Mutations in a nanobody designed against a DUF569 protein

The target was a DUF569 domain-containing protein from Aegilops tauschii subsp. strangulata.

Target sequence: MDRFYDEQYVRLRNRELDKYYLHADADGVGVSISQRRNSLNVAWRVHIYQGSCGPYLLLHSAAYGRYLAATATPAPALYHGFRAELRDYDHPEVPEIMWLDVRAGLGRGVLLLNAGDRYLRANGKYLRWNTGVTVESRDIENEKVSSMMRWIVEPIDLTERAPRIPDPIRGPPP

Starting nanobody (VHH) binder, numbered sequentially: QVQLQESGGGLVQAGGSLRLSCAASGSSIKDILVGWYRQAPGKQREFVAISYGSMIREAGSVKGRFTISRDNAKNTVYLQMNSLEPEDTAVYYCNVLYDDDFYWGQGTQVTVSA

Predicted structure:
């Protein structure tokens, strides 16, 4: 099933937007979706920790050595929610970079829930906005979870082709 | 079909405590995401506390004062609310994520007088 393992390299494929992967953008800050499956920019290293509030995972960009973060910056008017970005941190227990994989139904894929109670979501392949990925709270008026919030975990082989990822941030919790 | 019934709300003086309960039927709450949310008049519904597996997270505004818990045998989610402030006045909703859907209770009113 779609599971994360500590120190694993993965691609995160959007369930609704098949063949599109979570992508760390060339500016080293933005995130989007991309069909470039073999690019370092769609490779993520997983770190799993036991925190003060329970387990969480960090998603560490192989391309830039920065962490997937939920921010408080509003998305453009055509989207709901807030920007997802790549950010540096001095220690791992910072809410913006703390994620939880939640399984919620019969279909494939997991929800990626940020500690701030927002879910990572793709916004569509035709949008020109460079961060076509946002974080959104659950839709109170709509009881269904959007399939654009579901991500399929594709393991990357740890052979000689594995992405090189910078050292983890200092002092992660045990 | 999951049904949620909140109880335990009421009027309380500032500094007081309440314990909210959310009885679930139609599904076990074991191993699913559960939470408490609140909505004050004229404001958007906001996260209060969530629990998934061994993970517990409380909103910063209630951290140290409110504690989410669950009793899987009674299929019930709780919110212990201590050191209540007038700003905590809201309708409190229980929520679960089950089978790709969010299920909400009808809400229970908490009113904190100065």
């Amino acid at each position: 099933m779609d599971r994360f393992y500590d120190e694993q390299y993965v691609r995160l494929r959007n369930r609704e937007l098949d063949k599109y992967y979570l992508h760390a953008d060339a500016d080293g800050v933005g995130v989007s979706i991309s069909q470039r499956r073999n690019s370092l920019n769609v490779a993520w290293r997983v770190h799993i920790y036991q925190g003060s509030c329970g387990p969480y995972l960090l998603l560490h960009s192989a391309a830039y050595g920065r962490y997937l973060a939920a921010t408080a910056t509003p998305a453009p008017a055509l989207y709901h929610g807030f920007r997802a970005e790549l950010r540096d941190y001095d220690h791992p227990e910072v809410p913006e970079i703390m994620w939880l994989d939640v399984r919620a139904g019969l279909g494939r894929g997991v929800l990626l829930l940020n500690a701030g109670d927002r879910y990572l979501r793709a916004n569509g392949k035709y949008l020109r906005w460079n961060t076509g990925v946002t974080v959104e709270s659950r839709d109170i008026e709509n009881e269904k979870v959007s399939s654009m919030m579901r991500w399929i975990v594709e393991p990357i082989d740890l052979t000689e082709r594995a992405p090189r990822i910078p050292d983890p941030i200092r002092g992660p919790p045990p | 079909q999951v049904q949620l019934q909140e109880s335990g709300g009421g009027l309380v003086q500032a500094g007081g405590s309440l314990r909210l309960s959310c009885a679930a039927s139609g599904s076990s709450i074991k191993d699913i995401l559960v939470g408490w949310y609140r909505q004050a008049p004229g404001k958007q519904r906001e996260f209060v506390a969530i629990s998934y597996g061994s993970m517990i997270r409380e909103a910063g505004s209630v951290k140290g004062r409110f504690t989410i818990s669950r009793d899987n045998a009674k299929n019930t989610v709780y919110l212990q609310m201590n050191s209540l402030e007038p700003e905590d006045t809201a309708v409190y909703y229980c929520n679960v994520l089950y089978d790709d859907d969010f299920y909400w209770g009808q809400g229970t009113q908490v009113t904190v007088s100065a």

All structures and binding outcomes described here were computational predictions of the interface, not measurements.

(1) The first candidate carried F102Y in CDR3, where binder Phe102 lay against target Tyr119, Arg138 and Val145 and shared a backbone hydrogen bond with Glu143. Predicted binding was enhanced, and the mutation was kept. Tyr102 retained that bond and packed on target Arg138, Glu143, Lys144 and Val145. A ring with a polar tip may have suited these largely charged surroundings.

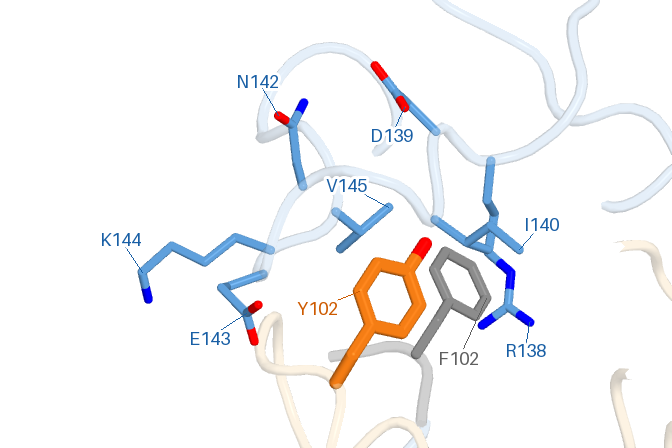
F102Y beside target Arg138, Glu143, Lys144 and Val145, with the old side chain gray, the new one orange and target residues blue. These views use one predicted model apiece and draw its polar contacts as dashes; the text follows the consensus of the predictions, so the two can differ.

(2) M55F and D101V replaced binder Met55 (CDR2), which touched target Leu100, and binder Asp101 (CDR3), which formed a salt bridge with target Lys144. Introducing them raised predicted binding, and both were carried forward. Phe55 spread across target Cys53, Gly54, Pro55, Tyr56 and Leu100, while Val101 rested on target Glu143. The ring plausibly covered this mostly nonpolar patch better than methionine, although neither mutation was tested alone.

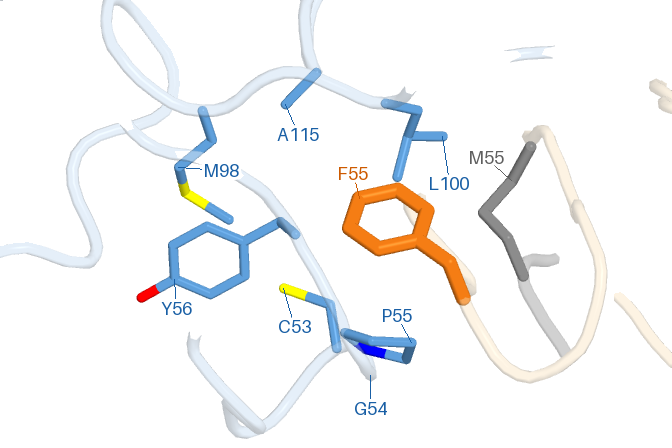
M55F with target Cys53, Gly54, Pro55, Tyr56 and Leu100.

(3) F55K and Y102W replaced the ring on that patch and binder Tyr102, by then hydrogen-bonded to target Tyr119. The variant was expected to bind far more weakly than the running best and was dropped. Lys55 formed a salt bridge with target Asp101 but left Cys53, Gly54 and Tyr56, and Trp102 lacked the hydrogen bonds to target Tyr119 and Glu143. Reduced packing at binder position 55, the bulk of tryptophan, or both could have been responsible.

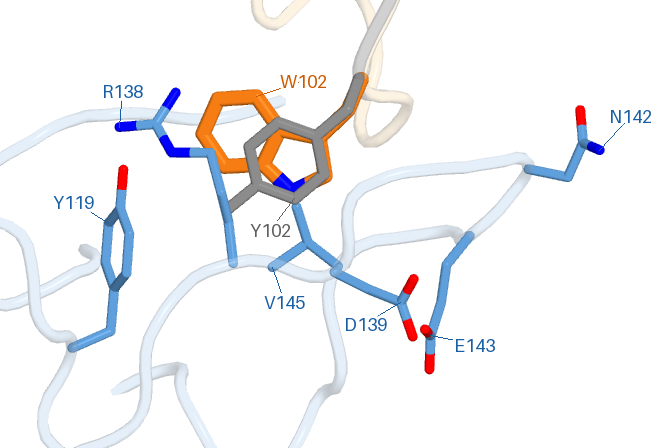
Y102W with target Tyr119, Arg138, Glu143 and Val145.

(4) S54V and D100Q altered binder Ser54, which grazed target Cys53, Gly54 and Pro55, and binder Asp100, which touched target Gly105, bonded to the Val145 backbone and formed a salt bridge with Arg150. Versus the running best, this was predicted to be an equally good binder, and it was not adopted. Val54 met target Pro55, and Gln100 kept only the backbone bond, suggesting that the salt bridge was dispensable.

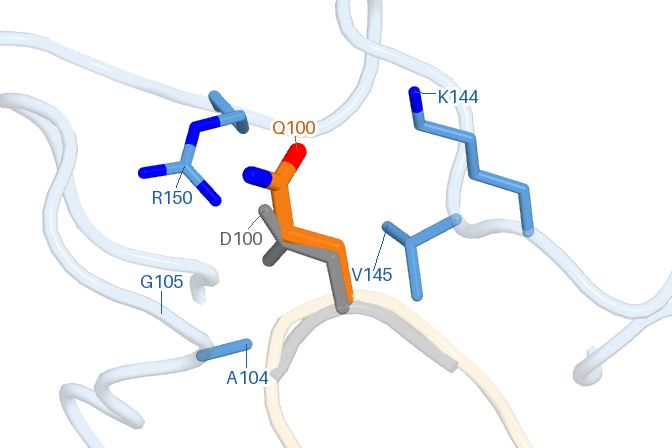
D100Q with target Gly105, Val145 and Arg150.

(5) L33Y and L97Y enlarged binder Leu33 (CDR1), which contacted target Leu113, and binder Leu97 (CDR3), which contacted target Ala104 and Val145. In silico, affinity declined sharply relative to the running best, and both leucines stayed. The variant could not be placed reliably on the target, so its contacts were unknown. One or both tyrosines may have been too large for these nonpolar sites.

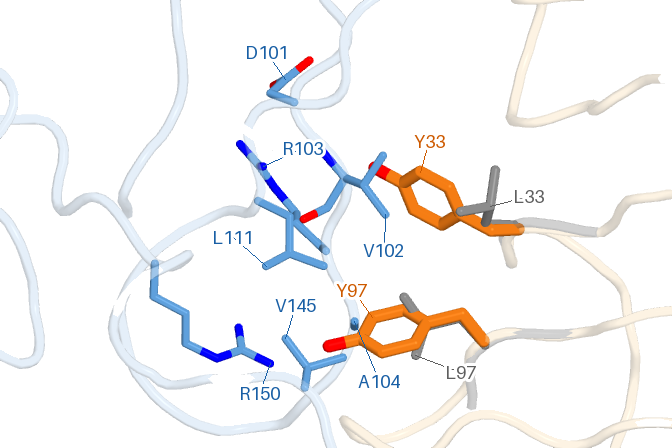
L33Y and L97Y, overlaid on the earlier design's pose, with target Val102, Ala104 and Val145.

(6) Y102H changed only binder Tyr102, which contacted target Tyr119, Arg138, Glu143 and Val145. The result was no real shift in predicted binding, and tyrosine was retained. His102 kept the packing and hydrogen bond with target Tyr119 but lost the other contacts. An aromatic ring able to form hydrogen bonds, and no larger than tyrosine, appeared sufficient here.

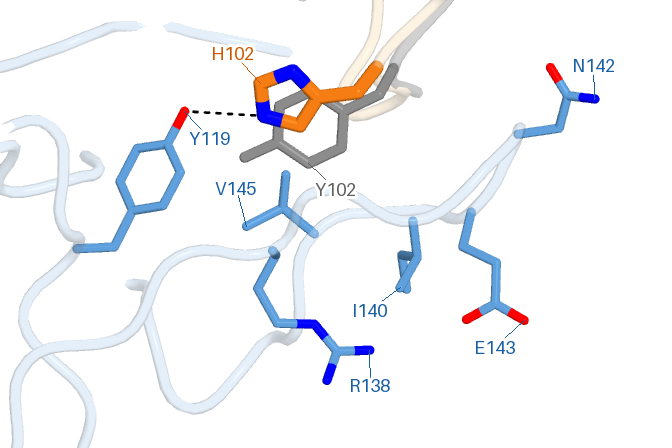
Y102H with target Tyr119, Arg138 and Val145.

(7) I56N and Y98K were examined next. Binder Ile56 shared a backbone hydrogen bond with target Cys53, whereas binder Tyr98 had no lasting partner. Modelled binding was enhanced, and the candidate became the running best. Asn56 kept the bond, and Lys98 only brushed target Ala104. Elsewhere, binder Phe47 reached target Gly116, and binder Arg57 gained packing on target Cys53 and a hydrogen bond to the Ala115 backbone. The mutated residues' own contacts did not explain the gain, which may have been indirect.

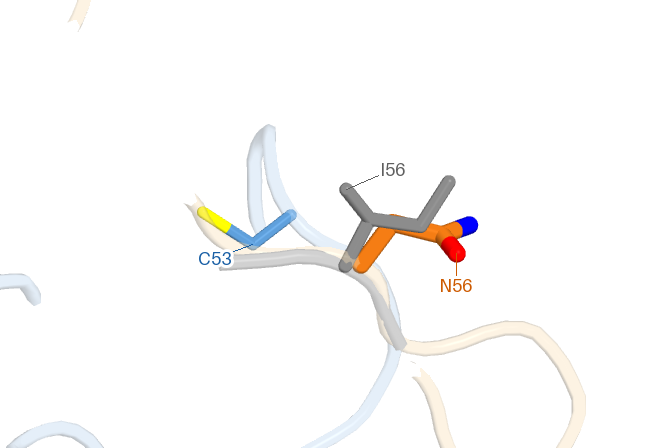
I56N with target Cys53.

(8) S54L and L97K replaced the lightly engaged binder Ser54 and the leucine lying on target Ala104 and Val145. Introducing them greatly lowered predicted binding, and they were discarded. No dependable binding geometry emerged. A lysine charge among nonpolar side chains was a plausible cause, although a contribution from Leu54 could not be excluded.

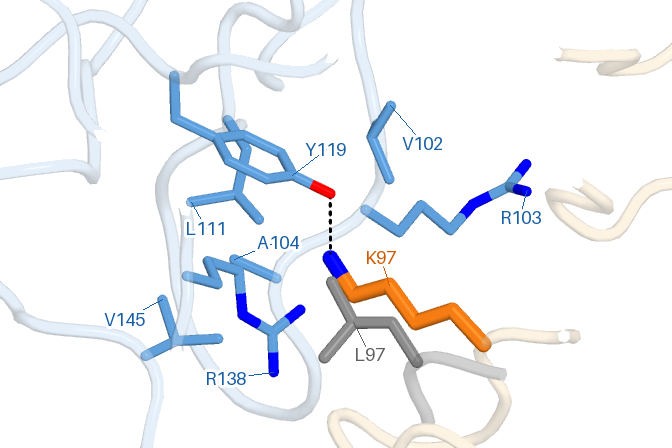
L97K with target Val102, Ala104, Leu111 and Val145.

(9) S54Y and L97F put rings at the same binder positions, beside target Pro55 and against target Ala104 and Val145, respectively. Weaker binding than the running best was predicted, and neither was kept. Tyr54 remained marginal, while Phe97 left target Ala104 and packed on Val102, Leu111 and Val145. Binder Asp99 lost its backbone hydrogen bond to target Ala104, so the larger side chain may have displaced CDR3 despite making new contacts.

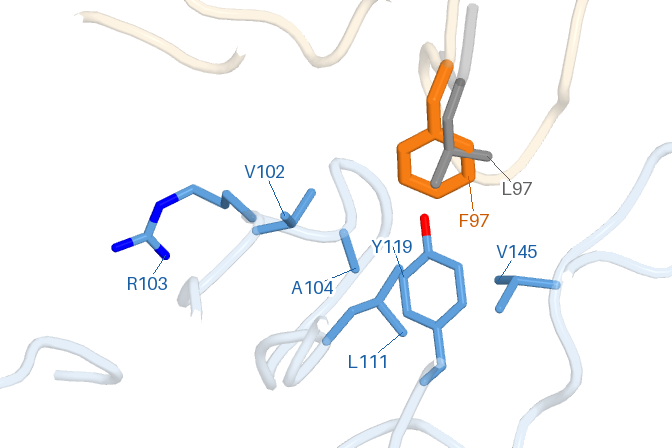
L97F with target Val102, Ala104, Leu111 and Val145.

(10) Y52D replaced binder Tyr52 (CDR2), which leaned on target Val102 and hydrogen-bonded to the Arg103 backbone. Versus the running best, the variant was computed to be a much weaker binder and was rejected. Its position on the target was uncertain. Aspartate was probably too short to reproduce either interaction and would have set a charge beside a nonpolar surface.

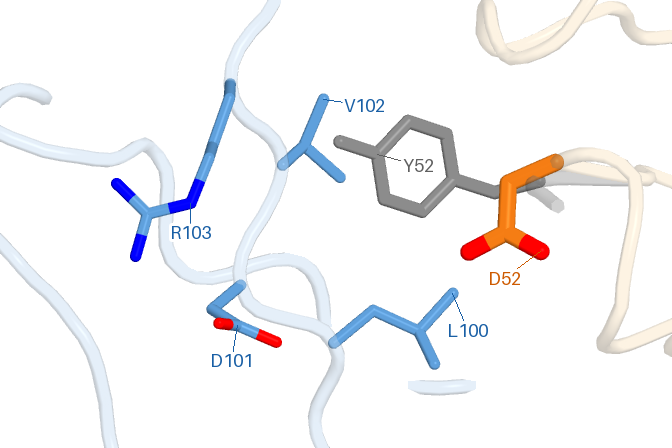
Y52D, overlaid on the earlier design's pose, with target Val102 and Arg103.

(11) N95V removed the amide of binder Asn95 (CDR3), which packed against target Arg138 and hydrogen-bonded to it. In silico, affinity declined, so asparagine stayed. Val95 made no persistent target contact, binder Leu33 lost target Val102, and binder Tyr37 lost its hydrogen bond to target Asp117. The arginine apparently favored a hydrogen-bond acceptor here, which a valine side chain could not supply.

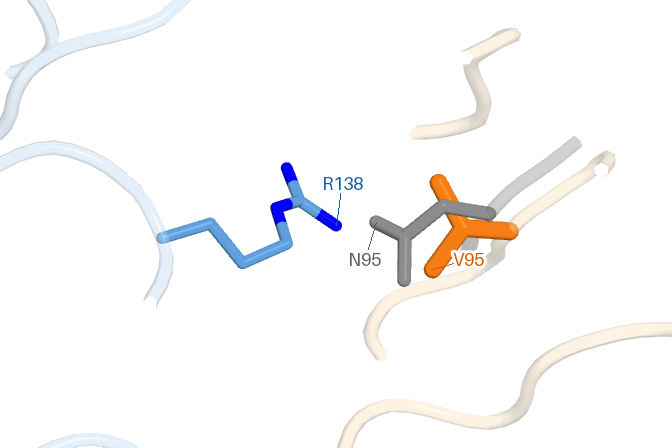
N95V with target Arg138.

(12) D99N neutralized binder Asp99, which touched target Leu106 and shared a backbone hydrogen bond with Ala104. It brought no appreciable shift in modelled binding and was not adopted. Asn99 lost the packing but kept the bond, suggesting that the main chain mattered more here than the charge.

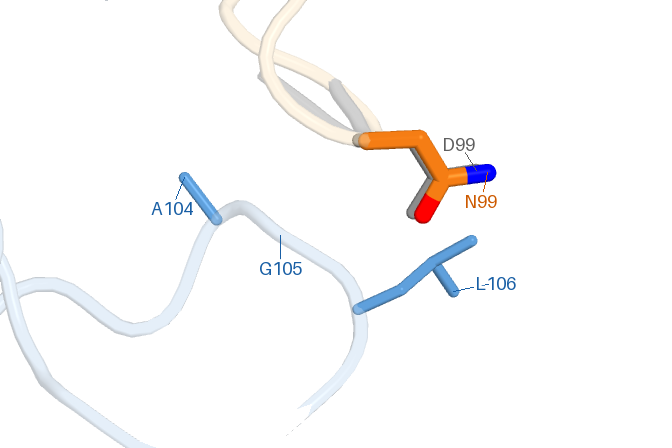
D99N with target Ala104, Gly105 and Leu106.

(13) Y52I and Y102R replaced two binder tyrosines, the first contacting target Val102 and Arg103, the second target Arg138, Glu143 and Val145. Predicted binding was diminished, and both tyrosines stayed. Ile52 still touched target Val102 but could not bond to Arg103. Arg102 kept the backbone bond to target Glu143 but turned from Arg138 and Val145 toward Asp139 and Ile140. The loss of either ring could have accounted for the decline.

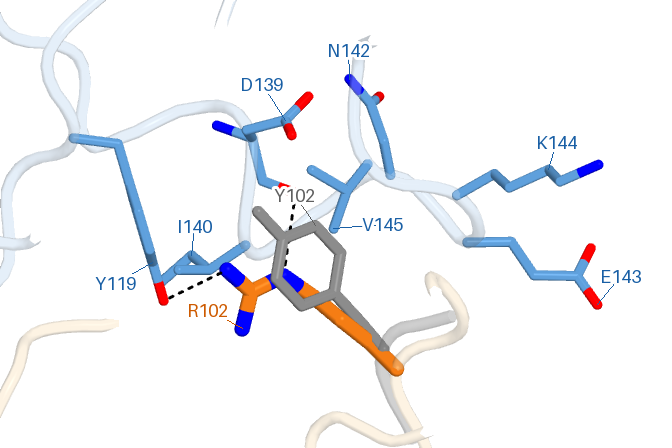
Y102R with target Asp139, Ile140 and Glu143.

(14) L33D and Y102L altered binder Leu33, then nestled against target Val102, Leu113 and Arg138, and binder Tyr102, which lay on target Arg138 and Val145. Introducing them lowered computed binding steeply, and they were dropped. The complex could not be modelled with confidence. Burying a carboxylate at binder position 33 was probably costly, but that effect was not separated from removal of the ring.

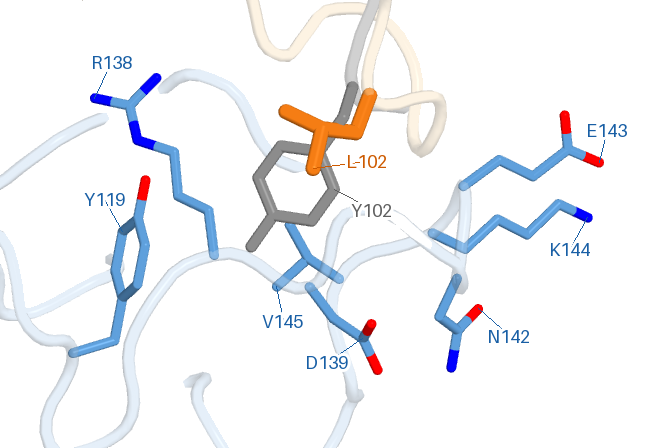
Y102L, overlaid on the earlier design's pose, with target Tyr119, Arg138 and Val145.

(15) I50A and N95A shortened binder Ile50, which skimmed target Leu100, Leu113, Ala115, Asp117 and Arg138, and binder Asn95, a partner of that arginine. The variant was expected to show far weaker binding than the running best and was set aside. Neither alanine held a target contact. The drop exceeded that of N95V, so Ile50 may have filled useful space, though alanine might also have been poorer than valine at position 95.

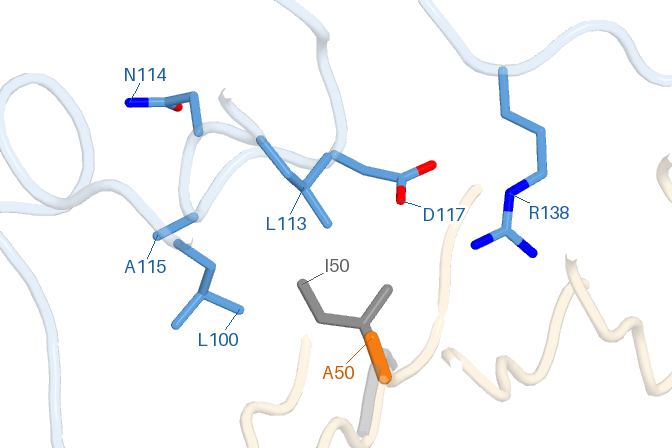
I50A with target Leu100, Leu113, Ala115, Asp117 and Arg138.

(16) S54K and R57Y changed binder Ser54, near target Pro55, and binder Arg57, which lay along target Cys53, Pro95 and Ala115 and bonded to the Ala115 backbone. The candidate was predicted to bind about as well as the running best, which stood. Lys54 touched target Pro55, and Tyr57 lost the hydrogen bond but added target Met98 to the earlier packing. The added surface may have offset the lost bond.

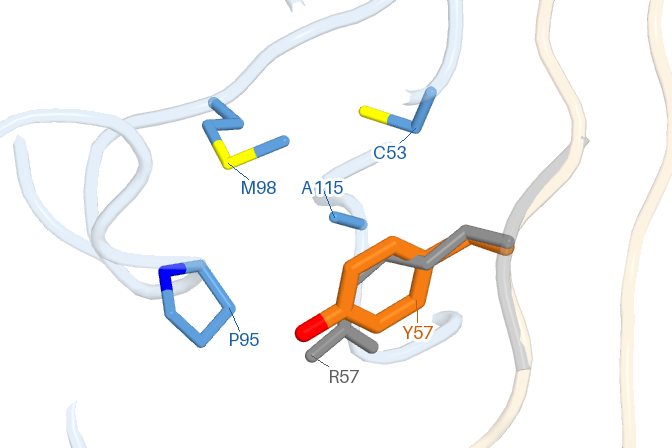
R57Y with target Cys53, Pro95, Met98 and Ala115.

(17) S54K alone replaced the binder serine bordering target Cys53, Gly54 and Pro55. In silico, affinity was on par with the running best, and serine remained. Lys54 again reached target Pro55 without evident benefit, implying that R57Y had also been roughly neutral.

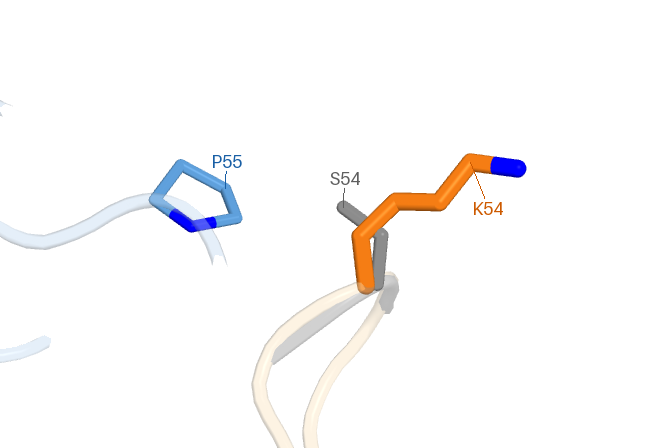
S54K with target Pro55.

(18) S54G and F55Y modified that serine and binder Phe55, which covered target Cys53, Gly54, Pro55, Tyr56, Met98 and Leu100. The result was a decline in predicted binding, and neither was kept. Gly54 stayed peripheral, while Tyr55 lost target Tyr56 and Met98. The hydroxyl may have fitted this patch poorly, or glycine may have loosened CDR2.

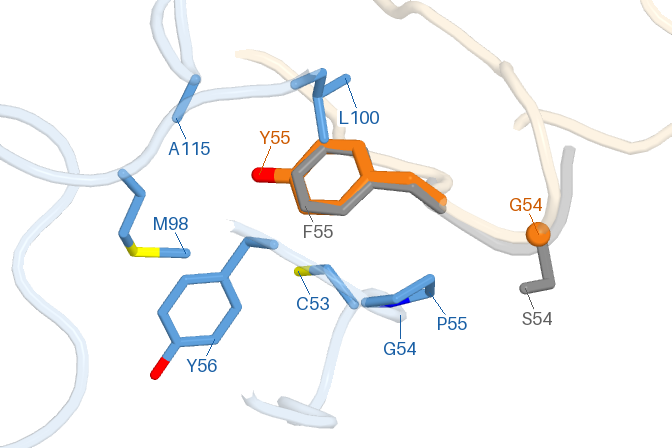
F55Y and S54G with target Cys53, Pro55, Tyr56, Met98 and Leu100.

The best design overall was candidate 7, which carried M55F, I56N, Y98K, D101V and F102Y. It was predicted to bind far better than the starting nanobody, with a confidently modelled interface.

Final sequence: QVQLQESGGGLVQAGGSLRLSCAASGSSIKDILVGWYRQAPGKQREFVAISYGSFNREAGSVKGRFTISRDNAKNTVYLQMNSLEPEDTAVYYCNVLKDDVYYWGQGTQVTVSA

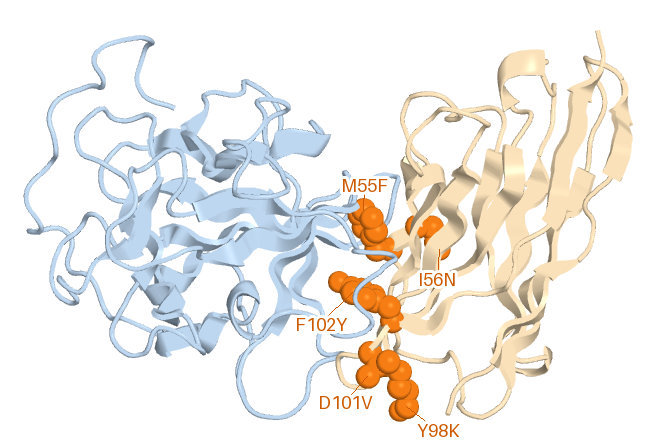
The final complex, with the target pale blue, the binder pale orange and side chains that differ from the start as orange spheres.

The predictions favored a binder with three aromatic anchors: phenylalanine at 55 on the target patch around Pro55 and Leu100, tyrosine at 52 against target Val102 and Arg103, and tyrosine or histidine at 102 near target Tyr119. They also favored binder Asn95 as a hydrogen-bond partner for target Arg138 and, on evidence from paired mutations only, aliphatic side chains at binder positions 33, 50 and 97. Binder framework residues Tyr37, Arg45 and Phe47 contributed contacts but were never varied.

Binder positions 56, 99 and 100 bonded through the backbone and accepted neutral amides, while 54 and 57 tolerated some substitution. The predictions disfavored aspartate at binder position 52 and loss of the amide at 95, along with candidates bearing charges or larger rings at 33 and 97, or lysine or tyrosine at 55.